# Substitutions in a nanobody against a PqqD family protein

The target is a PqqD family protein from Thermodesulfobacteriota: MKDTQKPIVNTTYTVEKFDDEILLYTEAGTQAVYLNDTAHTVWLLCKEDMTVGQMVQYLEQQYPEQQKLIRGDVTGALETLLENGVIGFTDED

The starting binder is a nanobody (VHH): QLQLVESGGGLVQAGGSMRLSCAASRNIHIDSMGWHRQAPGKQRELVAKILWINIRYADSVKGRFTISRDNTKNTVYLQMNSLKVEDTAVYYCAALVLLYGQYYWGQGTQVTVSS

Predicted structure:
Amino acid sequence: MKDTQKPIVNTTYTVEKFDDEILLYTEAGTQAVYLNDTAHTVWLLCKEDMTVGQMVQYLEQQYPEQQKLIRGDVTGALETLLENGVIGFTDED
Amino acid sequence: QLQLVESGGGLVQAGGSMRLSCAASRNIHIDSMGWHRQAPGKQRELVAKILWINIRYADSVKGRFTISRDNTKNTVYLQMNSLKVEDTAVYYCAALVLLYGQYYWGQGTQVTVSS
């Protein structure tokens, strides 16, 4: 996963937020994707037209106490979103 | 809890200019601010948004509209130049607050461009 890659959100997913649970699902599918807070934050940033590198840099500025963890958290969340079909990448043609 | 208050809308002649403002009711960190619009019978569409160094415009407004932001006032602006009748819509302010995990929306302000 390269910093220049830009995630693209699969717009067929709908978000549902109940209490502390965040679920994504498609209207046609029977499958739901559960998101923890980190994955939800990353998913929201994917909707802001950011590259992987921009997400990491932005979050490192916002959470300087967490800098050592942010890259791992972001890339781990993106891998989860990718595996579940919630996002894709434009640079992978 | 967070309220977004739009101002500056109204009636303007085609070819004219108008500036929209949107202020947040609280002094909290807001990650993204932007503008969407909805014409009668159409879906709401992005007009412009700004997060950090990233600025995006809808193709239909590029070169005519400029988004800017004053973070000290938690206020976003939309300068609209060379207005067209097709720009007639309700304009909604939007804000993303990652700390709260959600988007916030204003009530909207009407922009009407007469020929």
């Amino acid at each position: 996963m390269k910093d220049t890659q830009k995630p693209i959100v699969n717009t067929t997913y709908t978000v549902e937020k109940f209490d502390d649970e965040i679920l994504l699902y498609t209207e046609a599918g029977t499958q739901a994707v559960y998101l923890n807070d980190t994955a939800h934050t990353v998913w929201l940033l994917c909707k802001e037209d950011m590259t992987v590198g921009q997400m990491v840099q932005y979050l490192e500025q916002q959470y300087p106490e967490q800098q050592k963890l942010i890259r791992g958290d972001v890339t781990g969340a993106l891998e989860t979103l990718l595996e579940n079909g919630v996002i894709g990448f434009t640079d992978e043609d | 809890q967070l309220q977004l208050v739009e101002s500056g809308g109204g009636l303007v002649q085609a070819g004219g200019s108008m500036r929209l403002s949107c202020a947040a009711s609280r002094n909290i960190h807001i990650d993204s601010m932007g503008w969407h619009r909805q014409a009668p019978g159409k879906q709401r569409e992005l007009v412009a948004k700004i997060l950090w160094i990233n600025i995006r415009y809808a193709d239909s407004v590029k070169g005519r509209f400029t988004i800017s932001r004053d973070n000290t006032k938690n206020t976003v602006y939309l300068q609209m130049n060379s207005l067209k009748v097709e720009d007639t819509a309700v304009y909604y302010c939007a804000a993303l607050v990652l700390l709260y995990g959600q988007y916030y929306w204003g009530q909207g302000t009407q922009v009407t461009v007469s020929s």

All structures here are computed models, and all binding outcomes are predictions rather than measurements. Numbering is sequential along each chain, not by an antibody scheme.

The target site is mostly helical, including Thr41, Leu44, Leu45, Gln54, Tyr58 and Gln62, with a loop carrying Glu48, Asp49 and Met50. Of the nanobody's three binding loops, CDR1 meets Tyr58 and Gln62, CDR2 spans the target loop and the following helix, and CDR3 covers the leucines. All three reach Glu48.

## Leu51→Trp and Gly101→Ser

The design with Leu51→Trp and Gly101→Ser is predicted to bind far more weakly than the starting nanobody. Binder Leu51, in CDR2, rests against target Glu48, Met50 and Tyr58, while Gly101, in CDR3, grazes target His40 and Leu44. The variant cannot be placed reliably. Tryptophan may be too bulky, but the two effects cannot be separated.

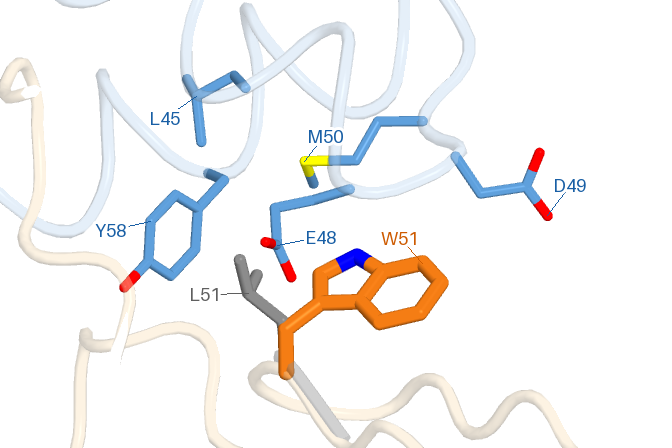
Leu51→Trp overlaid on the earlier pose, with the old side chain gray, the new one orange, and target residues including Glu48, Met50 and Tyr58 blue. Each close-up shows one of several predicted models, with close polar atoms joined by dashes; a bond that most other predictions lack is treated as absent in the text.

## Asp31→Ile and Leu98→Phe

With Asp31→Ile and Leu98→Phe, predicted binding deteriorates sharply versus the best design so far. In CDR1, Asp31 hydrogen-bonds to target Tyr58; in CDR3, Leu98 nestles against target Thr41, Leu44 and Leu45. No dependable complex emerges, which could reflect the lost polar group, the added ring, or both.

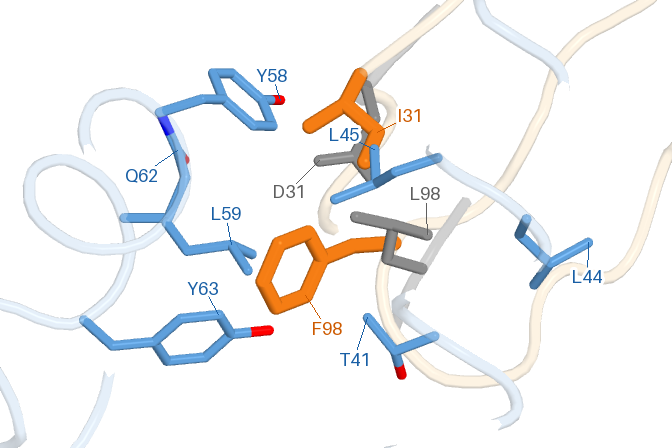
Asp31→Ile and Leu98→Phe overlaid on the earlier pose, near target Leu44, Leu45 and Tyr58.

## Leu96→Asn

Built from the best design so far, Leu96→Asn is predicted to be much the weaker binder. In CDR3, Leu96 lies against target Leu44 and Glu48. The variant's placement is uncertain, but a polar amide probably replaces that hydrocarbon packing poorly.

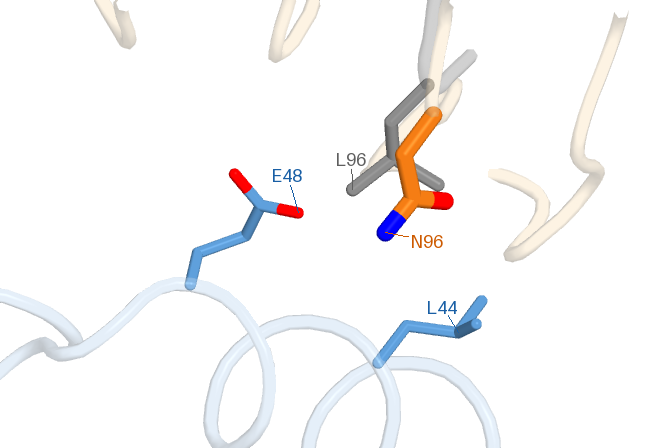
Leu96→Asn overlaid on the earlier pose, beside target Leu44 and Glu48.

## Gly101→Glu

The Gly101→Glu design is a far weaker predicted binder than the best so far. Glycine only brushes target His40 and Leu44, and with glutamate no clear binding mode remains. Burying a negative charge beside a leucine may be too costly.

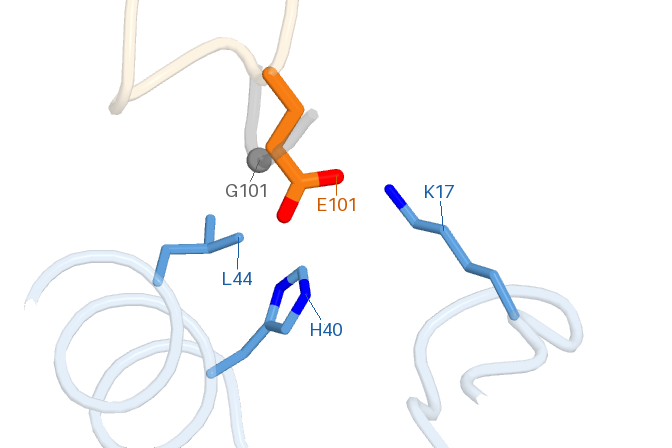
Gly101→Glu with target Lys17, His40 and Leu44.

## His29→Gly

With His29→Gly, computed binding falls steeply. In CDR1, His29 hydrogen-bonds to target Tyr58 and Gln62. Glycine removes the side chain and makes the backbone more flexible, either of which could explain why the variant lacks a convincing fit.

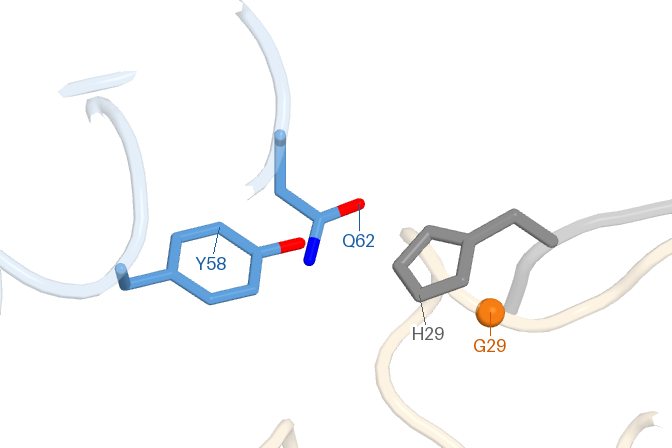
His29→Gly with target Tyr58 and Gln62.

## Asp31→Ile

Made alone in the starting nanobody, Asp31→Ile gives a much weaker predicted binder, with no trustworthy pose. Aspartate both touches and hydrogen-bonds to target Tyr58. An isoleucine side chain can offer only packing, so the polar interaction appears important.

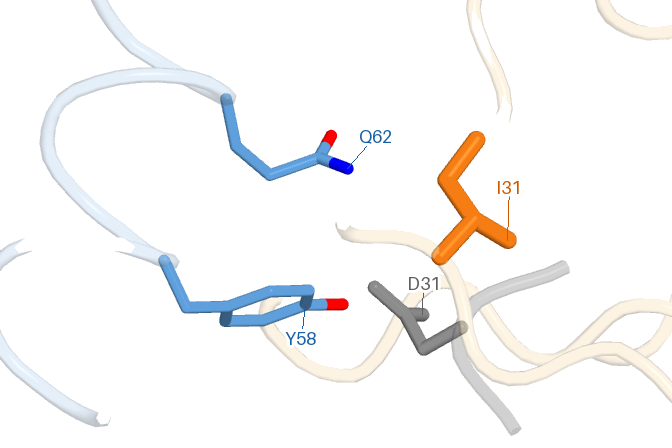
Asp31→Ile with target Tyr58 and Gln62.

## Leu96→Phe

The Leu96→Phe design is expected to bind far more weakly than the best so far. Its contacts cannot be assigned, but the space by target Leu44 and Glu48 now seems selective for shape as well as chemistry: neither an amide nor an aromatic ring replaces leucine.

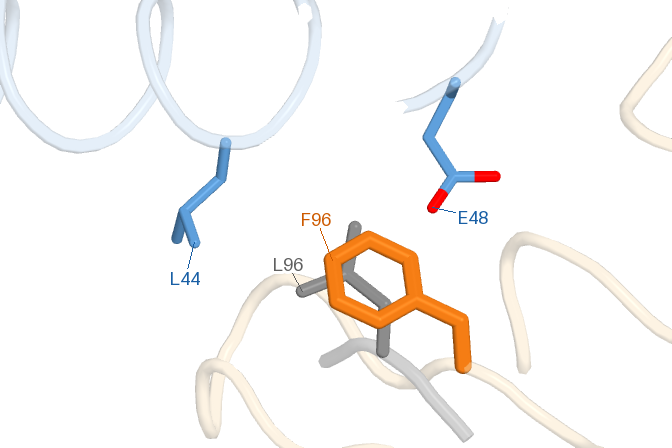
Leu96→Phe with target Leu44 and Glu48.

## Ser32→Thr

With Ser32→Thr, predicted binding deteriorates greatly. In CDR1, Ser32 hydrogen-bonds to target Glu48. Threonine keeps the hydroxyl, yet the variant finds no settled orientation. Its extra methyl may crowd the site or turn the hydroxyl away.

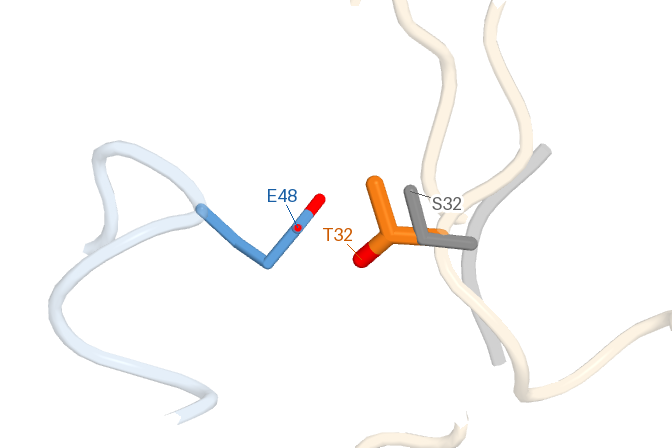
Ser32→Thr overlaid on the earlier pose, beside target Glu48.

## Ile55→Thr and Leu99→Arg

Built with Ile55→Thr and Leu99→Arg, this design is predicted to bind about as well as its parent. Neither position 55 in CDR2 nor 99 in CDR3 touches the target consistently, before or after. The starting nanobody remains the best design so far.

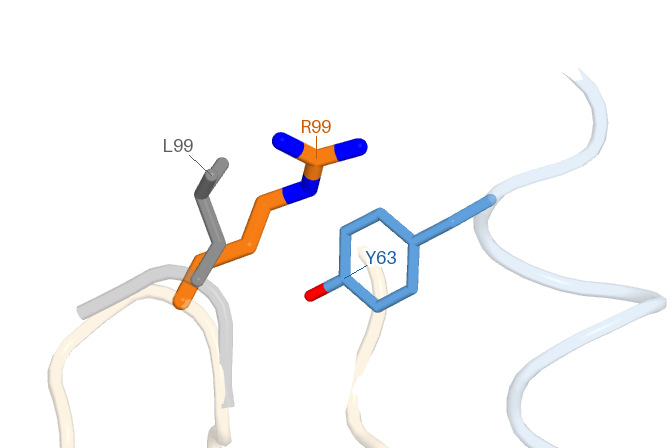
Leu99→Arg with target Tyr63.

## Leu99→Arg and Gly101→Leu

The design with Leu99→Arg and Gly101→Leu is a stronger predicted binder, and both substitutions are carried forward. Binder Arg99 again has no lasting contact. Where glycine hardly reached, Leu101 now lies across target Asp37, His40, Thr41 and Leu44. Covering this helix face is a plausible reason for the gain, although Gly101→Leu is not tested alone.

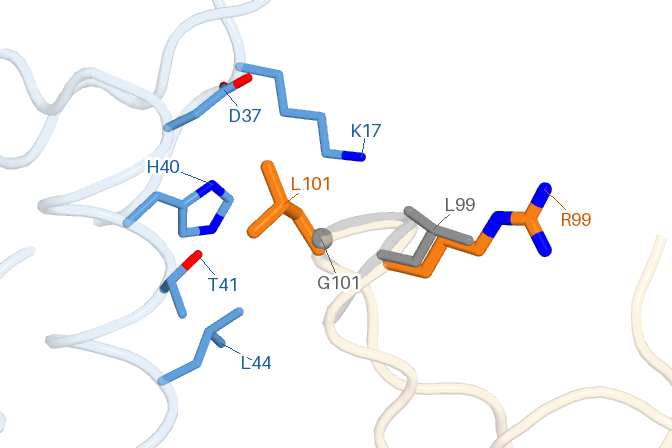
Leu99→Arg and Gly101→Leu with target Asp37, His40, Thr41 and Leu44.

## Leu101→Ile

With Leu101→Ile, modeled binding declines versus the best design so far, so leucine stays. Isoleucine keeps contact with target Asp37 and His40 but loses Thr41 and Leu44. The two side chains are isomers, and branching nearer the backbone apparently fits this helix less well.

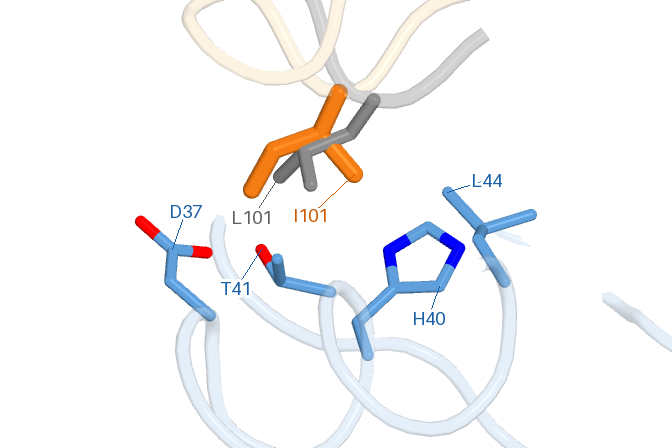
Leu101→Ile with target Asp37, His40, Thr41 and Leu44.

## Leu51→Asn

Built from the best design so far, Leu51→Asn is the stronger predicted binder and is kept. Leucine's packing against target Glu48, Met50 and Tyr58 gives way to hydrogen bonds with the side chain and backbone of Glu48. A compact amide seems to suit this loop's polar groups.

The rest of CDR2 adjusts. Binder Ile53 gains contact with target Met50 and Gln54, binder Trp52 stops packing against target Gln57 and Gln61, and binder Asn54 loses its hydrogen bond to target Gln54.

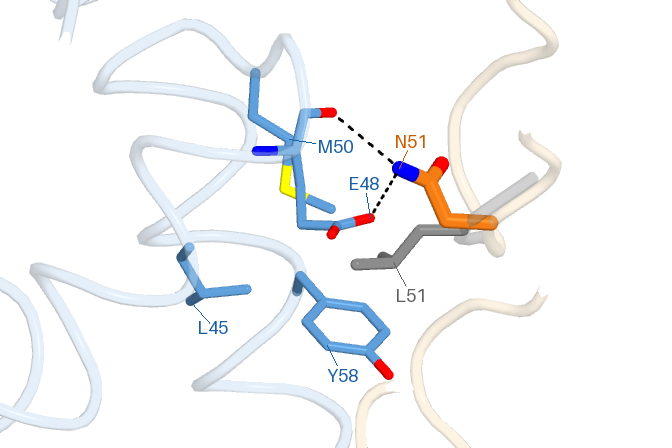
Leu51→Asn with target Glu48, Met50 and Tyr58.

## Leu98→Trp

The Leu98→Trp design is predicted to bind far more weakly than the best so far. Leucine fits against target Thr41, Leu44 and Leu45, whereas tryptophan yields no reliable complex. Its large ring system probably overfills the space.

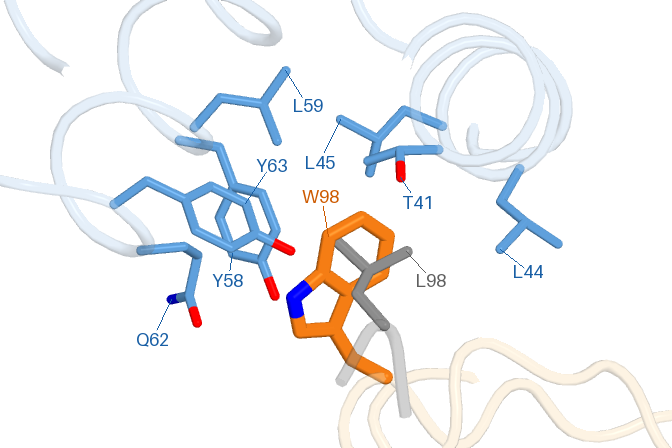
Leu98→Trp with target Thr41, Leu44, Leu45 and Tyr58.

## Asn54→Arg

With Asn54→Arg, predicted binding worsens. In the best design so far, this CDR2 asparagine hydrogen-bonds to the backbone of target Asp49. Arginine instead forms a salt bridge with Asp49, but brings its positive charge near target Lys6. Repulsion and the lost backbone bond may outweigh the new ion pair.

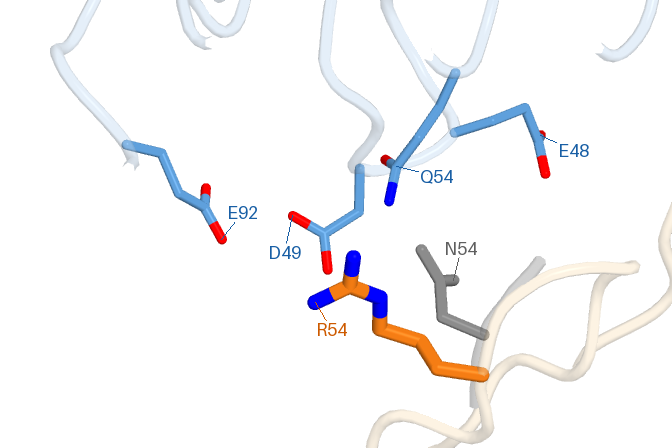
Asn54→Arg with target Glu48, Asp49 and Gln54.

## Ser32→Lys and Leu101→Thr

Added to the best design so far, Ser32→Lys and Leu101→Thr give a much weaker predicted binder whose placement is unclear. Lysine may not fit where serine bonds to target Glu48, and threonine offers less hydrocarbon to the target helix around His40. Either could be responsible.

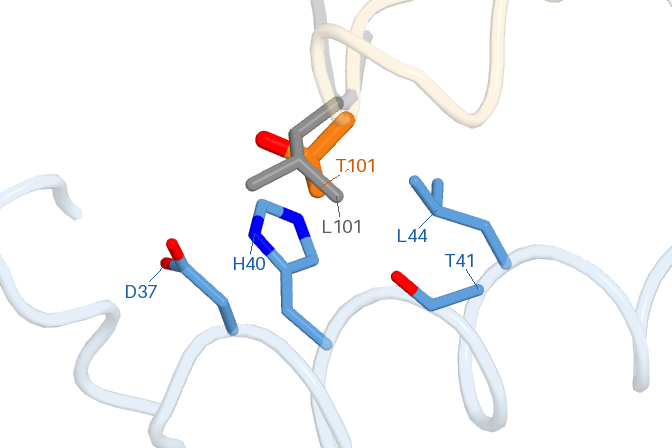
Leu101→Thr overlaid on the earlier pose, near target Asp37, His40, Thr41 and Leu44.

## Trp52→Phe

The Trp52→Phe design is a stronger predicted binder and becomes the best so far. At this CDR2 position, both rings lean on target Tyr58. The smaller ring suffices, but the contacts do not explain the gain.

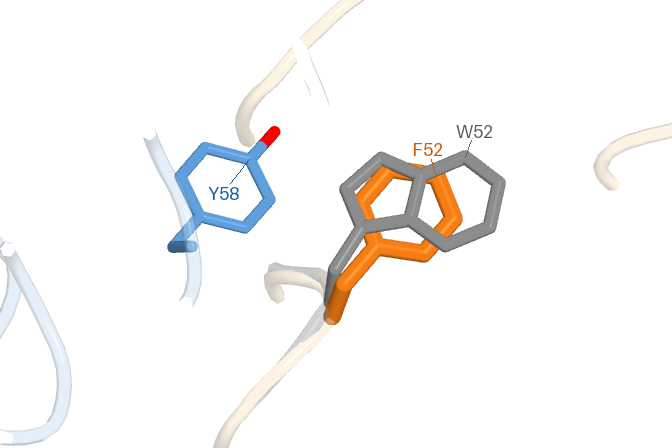
Trp52→Phe with target Tyr58.

## Lys49→Gly and Ile53→Val

With Lys49→Gly and Ile53→Val, computed binding improves, and both CDR2 substitutions are kept. Glycine gives up lysine's hydrogen bond to the target Lys47 backbone, along with its packing and salt bridge to Glu48. Binder Arg56 now takes up packing and a salt bridge with that glutamate, which may compensate. Valine retains isoleucine's contacts with target Met50, Gln54 and Tyr58. Neither substitution can be credited separately.

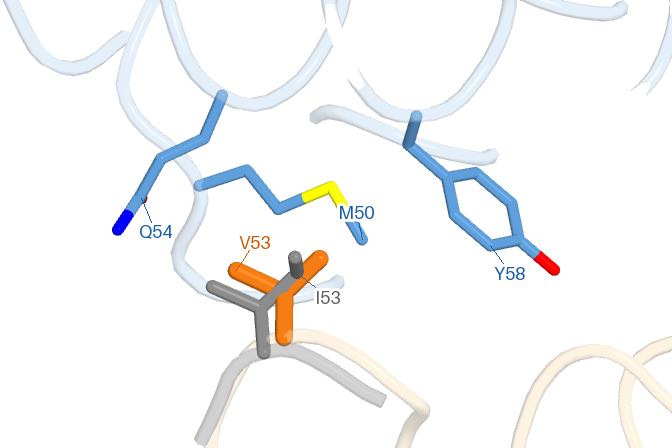
Ile53→Val with target Met50, Gln54 and Tyr58.

## Ser32→Arg

Built from the best design so far, Ser32→Arg is predicted to be far weaker and is dropped. Arginine could in principle replace serine's hydrogen bond to target Glu48 with a salt bridge, but no credible pose emerges. As with threonine, limited room is a likely explanation.

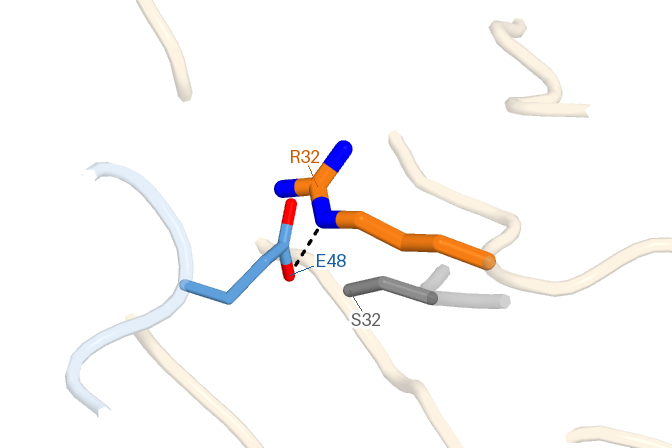
Ser32→Arg with target Glu48.

## The resulting nanobody

The best design overall carries Lys49→Gly, Leu51→Asn, Trp52→Phe, Ile53→Val, Leu99→Arg and Gly101→Leu. Its interface is modeled with confidence, and it is predicted to bind far better than the starting nanobody.

Its sequence is: QLQLVESGGGLVQAGGSMRLSCAASRNIHIDSMGWHRQAPGKQRELVAGINFVNIRYADSVKGRFTISRDNTKNTVYLQMNSLKVEDTAVYYCAALVLRYLQYYWGQGTQVTVSS

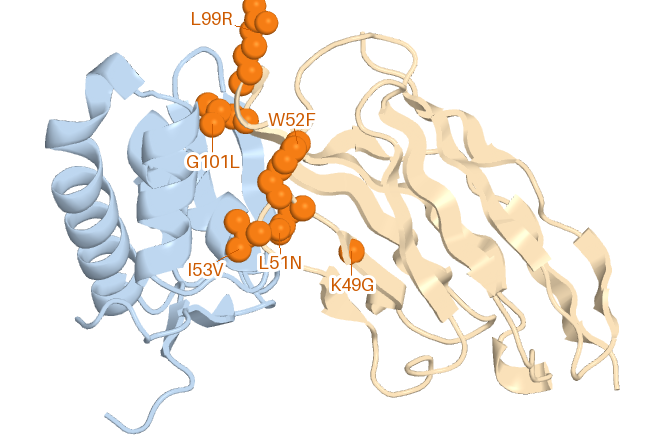
The final complex, with the target pale blue, the binder pale orange, and side chains that differ from the start as orange spheres.

## What this target wants from a binder

The predictions favor polar partners around target Glu48: hydrogen bonds from binder Ser32, Asn51 and Tyr103, a salt bridge from Arg56, and Asn54 bonding to the target loop's backbone. Along the target helix from Asp37 to Leu45, they favor leucines at binder positions 96, 98 and 101. Around target Tyr58, they favor hydrogen bonds from binder His29 and Asp31, with packing from Phe52 and Val53.

They disfavor enlarging binder Ser32, removing the polar groups at 29 or 31, and placing asparagine or phenylalanine at 96, tryptophan at 98, or glutamate or isoleucine at 101. Arginine at 32 or 54 also lowers predicted binding despite the acidic loop nearby, suggesting that opposite charge helps only where the side chain fits its surroundings.